A tryptophan marks the spot where the N-terminus of a 66-residue minibinder meets its target, a DinB-like domain-containing protein from an Acidobacteriota bacterium. From there the binder's three helices spread over a largely helical surface, rich in tyrosine, histidine and leucine. All structures and binding changes described here are computational predictions rather than experimental observations.

Target sequence: MPTNSAARLTVKPGMDPPFWKFWMELTHERRPGHQGKNVHSIWEIVRHINVWDAAAVLRMAGEVVQPEGEADWPKVSDVSQEAWETTVSNLVRTHKSLVKAAEAFPDMRLSERVPGKKQDFYNFYYMLHGLAQHELYHAGQIAILKKIN

Starting binder: SEDLIDSFVARFQPSGDPSPPRVASLARRVLRAIPSLSDEDAFAAFEAFGRRGDLEAVEALLDRFE

Every mutation is made in the binder, on the working design, meaning the best one so far.

## Design 1: V9I, V30Q and I34T

Binder V9 rests on target Y122 and Y126, V30 on A132 and L136, and I34 on F19, E135 and L136. The predicted annotation for these mutations is strongly affinity-reducing. No reliable binding arrangement emerges. Polar groups may suit the surface around target L136 poorly, or isoleucine may crowd the tyrosines, but the effects cannot be separated.

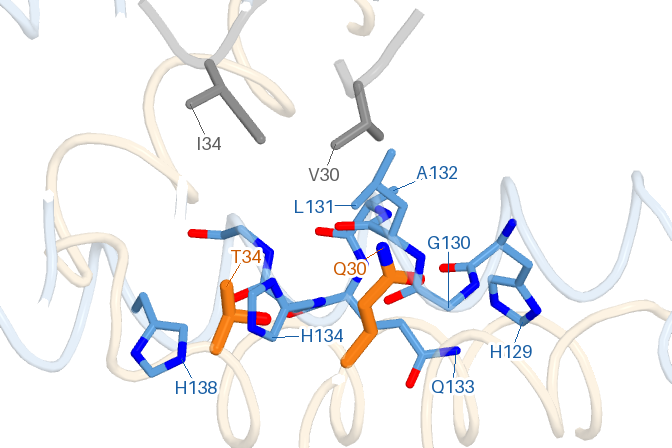
I34T and V30Q overlaid on the starting pose near target A132 and E135, with old side chains gray, new ones orange and target residues blue. The close-ups each come from a single predicted structure, whose polar contacts are dashed; the text goes by what most predictions agree on, which may be fewer bonds.

## Design 2: F12Y, V23T and F49Y

Each mutation introduces a hydroxyl group where the binder touches target H129. The computed verdict is essentially unchanged binding, so the starting design stays. Both new tyrosines hydrogen-bond to target H129, and binder T23 to target Y125. These bonds may only repay the cost of stripping water from the hydroxyls.

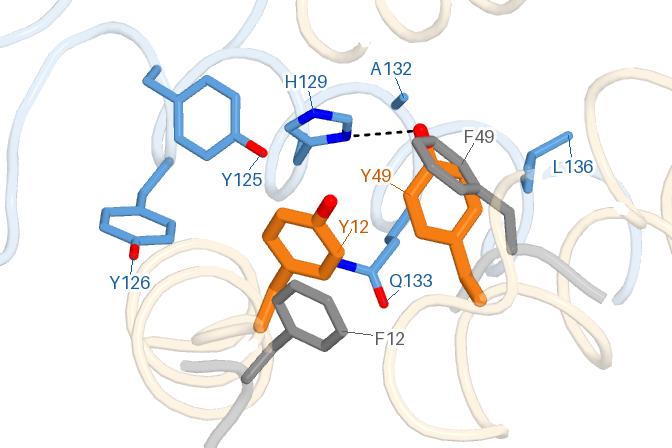
F49Y and F12Y with target Y125, Y126, H129 and L136.

## Design 3: I5V, P21K and L31K

Binder I5 contacts target W52, G130, L131 and H134, while P21 grazes D107 and L110. Binder L31 lies against target L98, L131, A132 and E135. In this variant, predicted recognition is far poorer than in the working design. The model cannot place the binder with confidence. Burying a lysine in the largely nonpolar site of L31 is a plausible cause, though the other mutations may contribute.

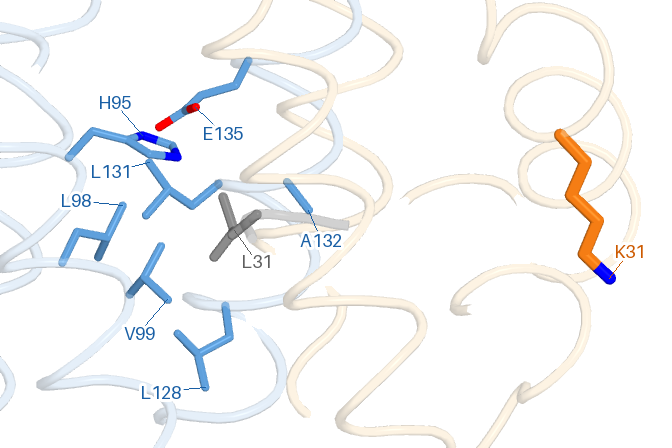
L31K overlaid on the starting pose among target H95, L98, L131 and E135.

## Design 4: D39E

Binder D39 touches target A143 and forms a salt bridge with K146. D39E is expected to yield a binder about equivalent to the working design, and is not retained. Glutamate keeps both interactions and also reaches target F22, suggesting that this spot accepts an acid of either length.

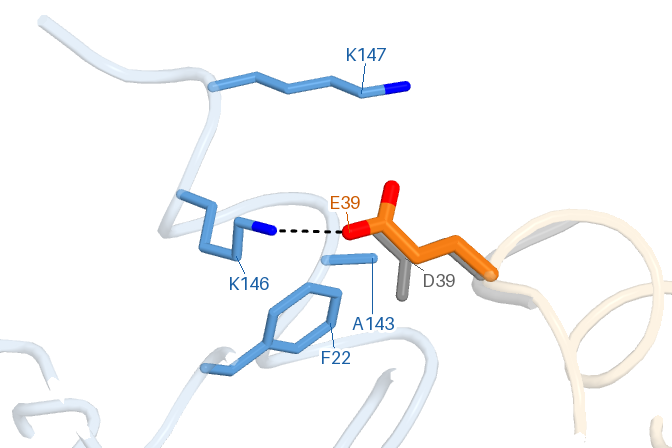
D39E beside target F22, A143 and K146.

## Design 5: F46L and F49L

In helix 3, binder F46 covers target L136 and Y137, and F49 meets H129. Following these mutations, the modelled complex shows much the same binding, and the working design stands. Binder L46 now contacts target Y137 and G140, and L49 contacts Q133 and L136. Nonpolar coverage apparently matters more here than aromatic rings.

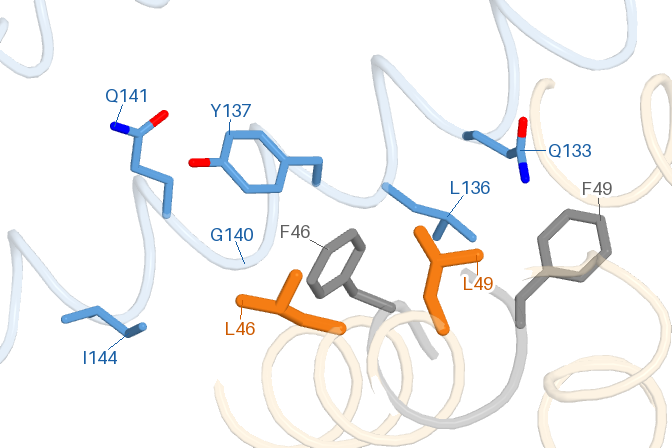
F46L and F49L near target Q133, L136 and Y137, with the old binder overlaid on the new pose.

## Design 6: R28H and I34Y

Binder R28 pairs with target D107 and hydrogen-bonds to the backbone of A102 and F105, while binder I34 sits against target F19, E135 and L136. The pair is annotated as sharply affinity-reducing in the prediction. No dependable complex results. Histidine, shorter and mostly neutral, probably cannot reproduce the arginine's network, and tyrosine may be too bulky. Either could explain the loss.

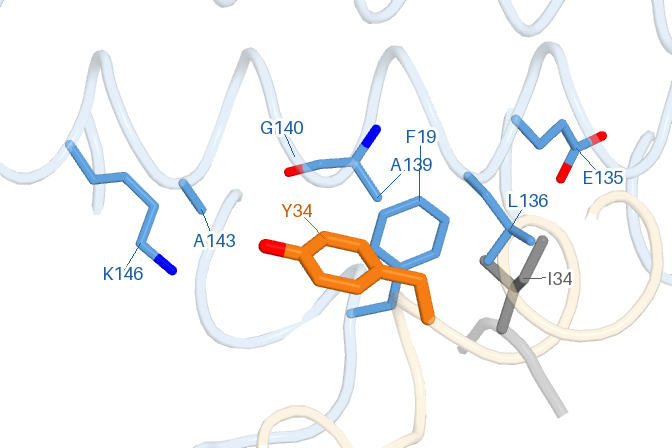
I34Y overlaid on the starting pose near target F19, E135 and L136.

## Design 7: V23I and A24P

In helix 2, binder V23 touches target H129 and A24 touches L110. The predicted verdict is greatly reduced binding. Both new residues add contact with target Y125, but the binder shifts, and its A45 and F46 leave target L136. Proline lacks the amide hydrogen used in helical bonding and may distort the helix, although the larger isoleucine could also displace it.

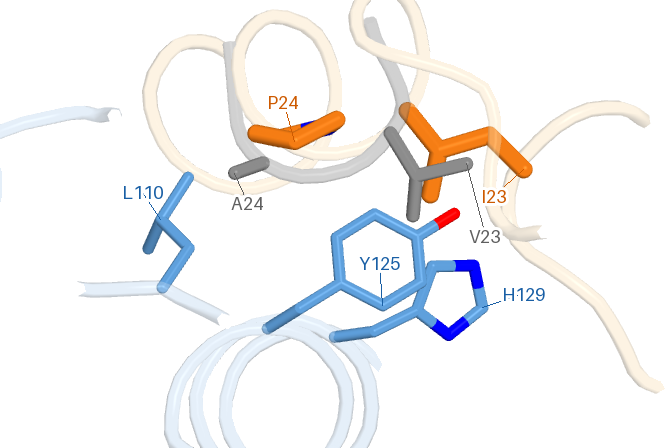
A24P and V23I with target L110, Y125 and H129.

## Design 8: V9A

Binder V9, in helix 1, leans on target Y122 and Y126. In the V9A variant, computed recognition improves, making this the working design. Alanine still touches both tyrosines, and the neighboring binder A10 gains target F121. A smaller side chain that favors helices more than valine does may let this segment settle better.

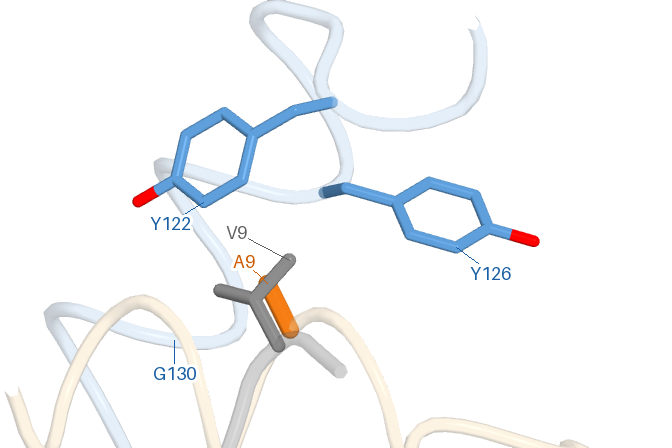
V9A beside target Y122, Y126 and G130.

## Design 9: L4P and P21E

In the working design, binder L4 contacts target H134 and Y137, and P21 contacts D107 and L110. Together the mutations yield a binder predicted to be tighter, and both are carried forward. Binder P4 meets target W52 and H134, while binder D3 gains salt bridges to target R59 and K117. Proline is well tolerated at the start of a helix and may orient the N-terminus. Binder E21 touches only the like-charged target D107, which offers no obvious benefit, but neither mutation is tested alone.

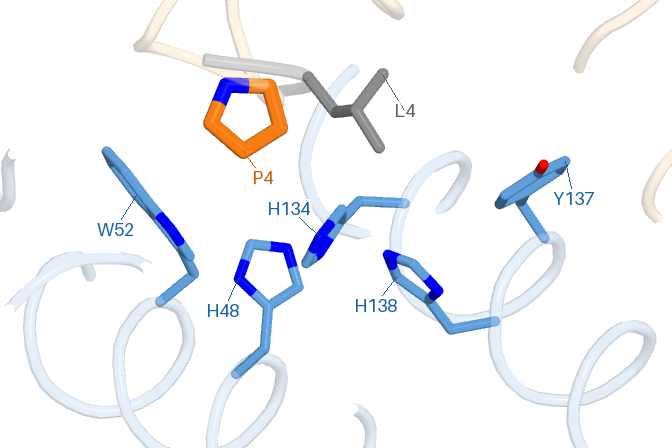
L4P near target W52, H134 and Y137.

## Design 10: P20R

Binder P20, at the start of helix 2, lies on target Y125. Following P20R, the complex shows improved predicted binding, and the mutation joins the working design. Arginine preserves the contact and hydrogen-bonds to target S111. Its length likely lets it cover the ring while reaching a polar partner.

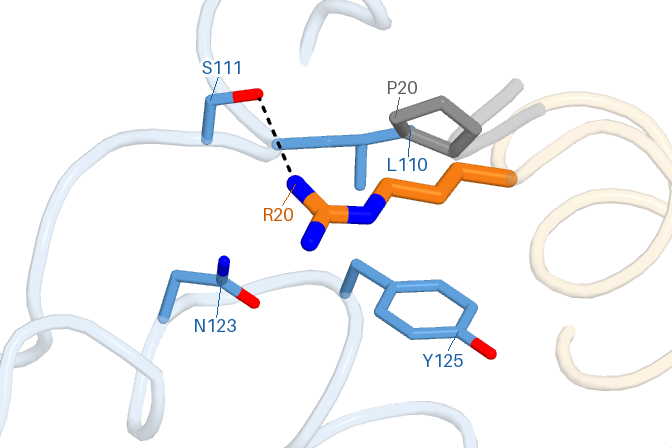
P20R with target L110, S111 and Y125.

## Design 11: F8N

Binder F8 spans target Q133, H134 and Y137. The model's annotation for F8N is strongly affinity-reducing. Asparagine retains only target H134. A short polar group presumably cannot replace the broad surface that the phenyl ring presents to these residues.

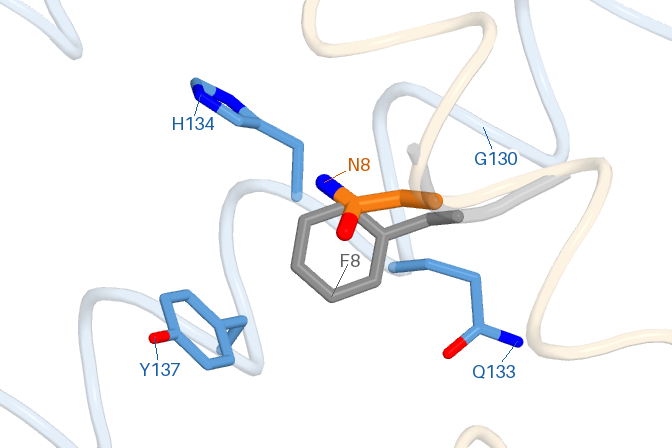
F8N beside target Q133, H134 and Y137.

## Design 12: P14E

Binder P14, in the loop after helix 1, only brushes target Y125 and H129. The computed verdict on P14E is reduced binding. Glutamate makes no lasting contact, and binder E21 and F49 lose target D107 and L136, respectively. So little direct contact hardly explains the result; proline may instead help by stiffening the loop.

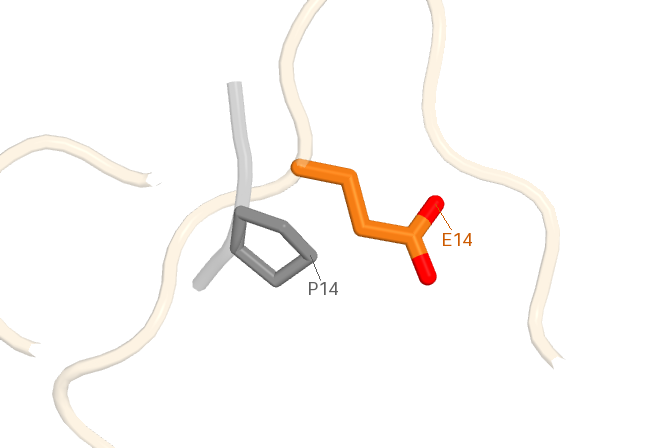
P14E with the old binder overlaid on the new pose and no target residue near enough to draw.

## Design 13: F49E

Binder F49 now nestles among target H129, A132, Q133 and L136. In the F49E variant, modelled recognition is much poorer than in the working design. Glutamate keeps only target Q133 and L136. Leucine makes those same contacts in design 5 and, like tyrosine, is tolerated alongside other mutations, so the likely problem is charge against a partly nonpolar surface.

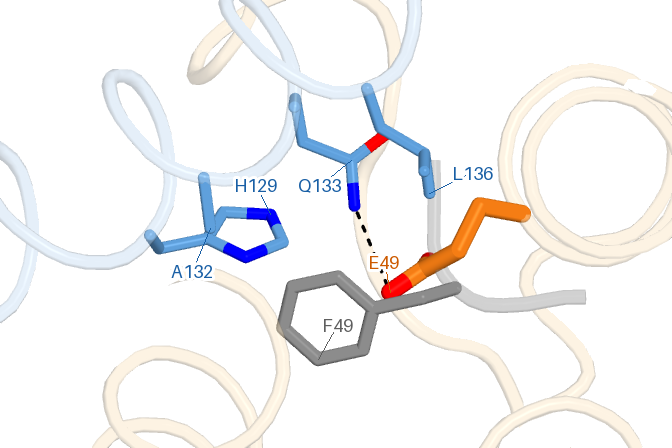
F49E among target H129, A132, Q133 and L136.

## Design 14: I34L, A42I and G50A

Binder I34 contacts target W20, E135 and L136. Binder A42 scarcely reaches target L136 and A139, and G50 just skims Q133. These mutations are predicted to yield a tighter binder, and all enter the working design. Binder L34 keeps target E135 and L136, I42 rests on A139, and A50 meets Q133. Filling small gaps and replacing a helical glycine could both help, though the credit belongs to the set.

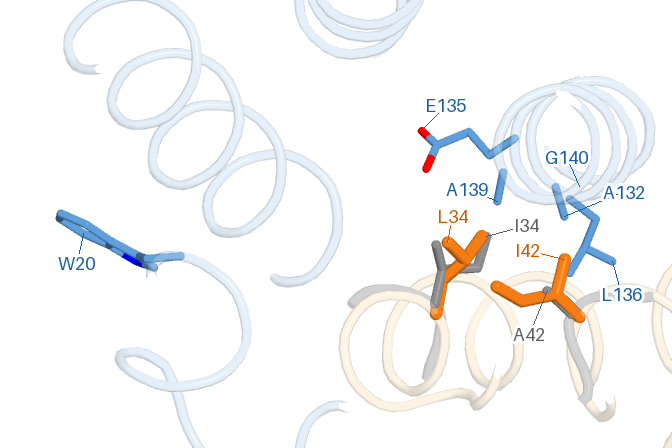
I34L and A42I near target W20, E135, L136 and A139.

## Design 15: A27S and S36T

Binder A27 faces target L128, whereas S36 has no persistent partner. Following these mutations, predicted binding is about the same, and neither is kept. Binder S27 still touches target L128, and T36 remains free of steady contact. Both changes are probably too small to disturb the interface.

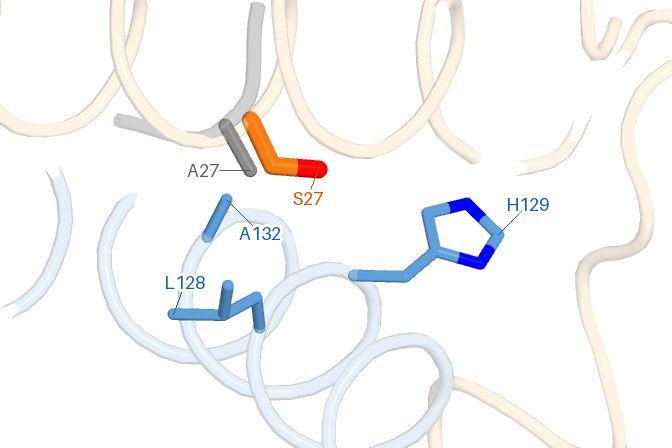
A27S beside target L128, H129 and A132.

## Design 16: L31G and F46R

Binder L31 sits among target L98, A132 and E135, with a backbone hydrogen bond to H95, and binder F46 covers target L136 and Y137. The computed annotation is severely affinity-reducing. The binder has no well-defined placement. Glycine would leave a cavity and loosen helix 2, while arginine would put charge on a hydrophobic patch; their shares are unknown.

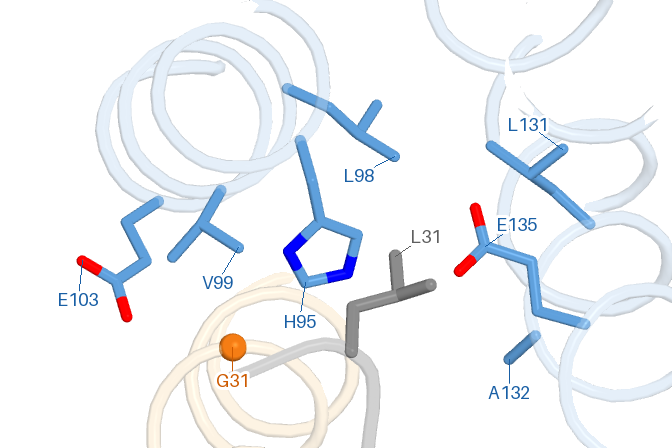
L31G overlaid on the working design's pose among target H95, L98, A132 and E135.

## The resulting binder

The best overall is design 14, which carries L4P, V9A, P20R, P21E, I34L, A42I and G50A. It is predicted to bind far better than the starting design, with a confidently modelled interface.

Final binder: SEDPIDSFAARFQPSGDPSRERVASLARRVLRALPSLSDEDIFAAFEAFARRGDLEAVEALLDRFE

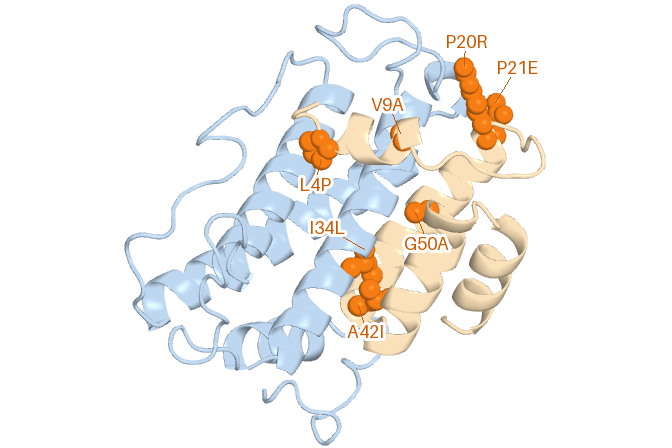
The whole final complex, with the target pale blue, the binder pale orange and side chains that differ from the start as orange spheres.

Against this target, the predictions favor nonpolar coverage along the helix bearing its Q133, L136 and Y137. Single mutations give the clearest guidance. The binder does best with a ring at position 8 rather than a small polar group, alanine at 9, proline in the loop at 14, arginine at 20 over target Y125, and a sizeable uncharged residue at 49. Either acid serves at 39.

Grouped mutations more tentatively support proline at binder position 4, aliphatic side chains at 5, 30, 31, 34 and 42, alanine at 50, and phenylalanine or leucine at 46. They also favor keeping binder R28 opposite target D107. The changes to avoid are charge in the hydrophobic contacts, loss of the side chain at 31, threonine or tyrosine at 34, and proline at 24, although most of these appear only in combination. Extra hydrogen bonds around target H129 bring no predicted gain.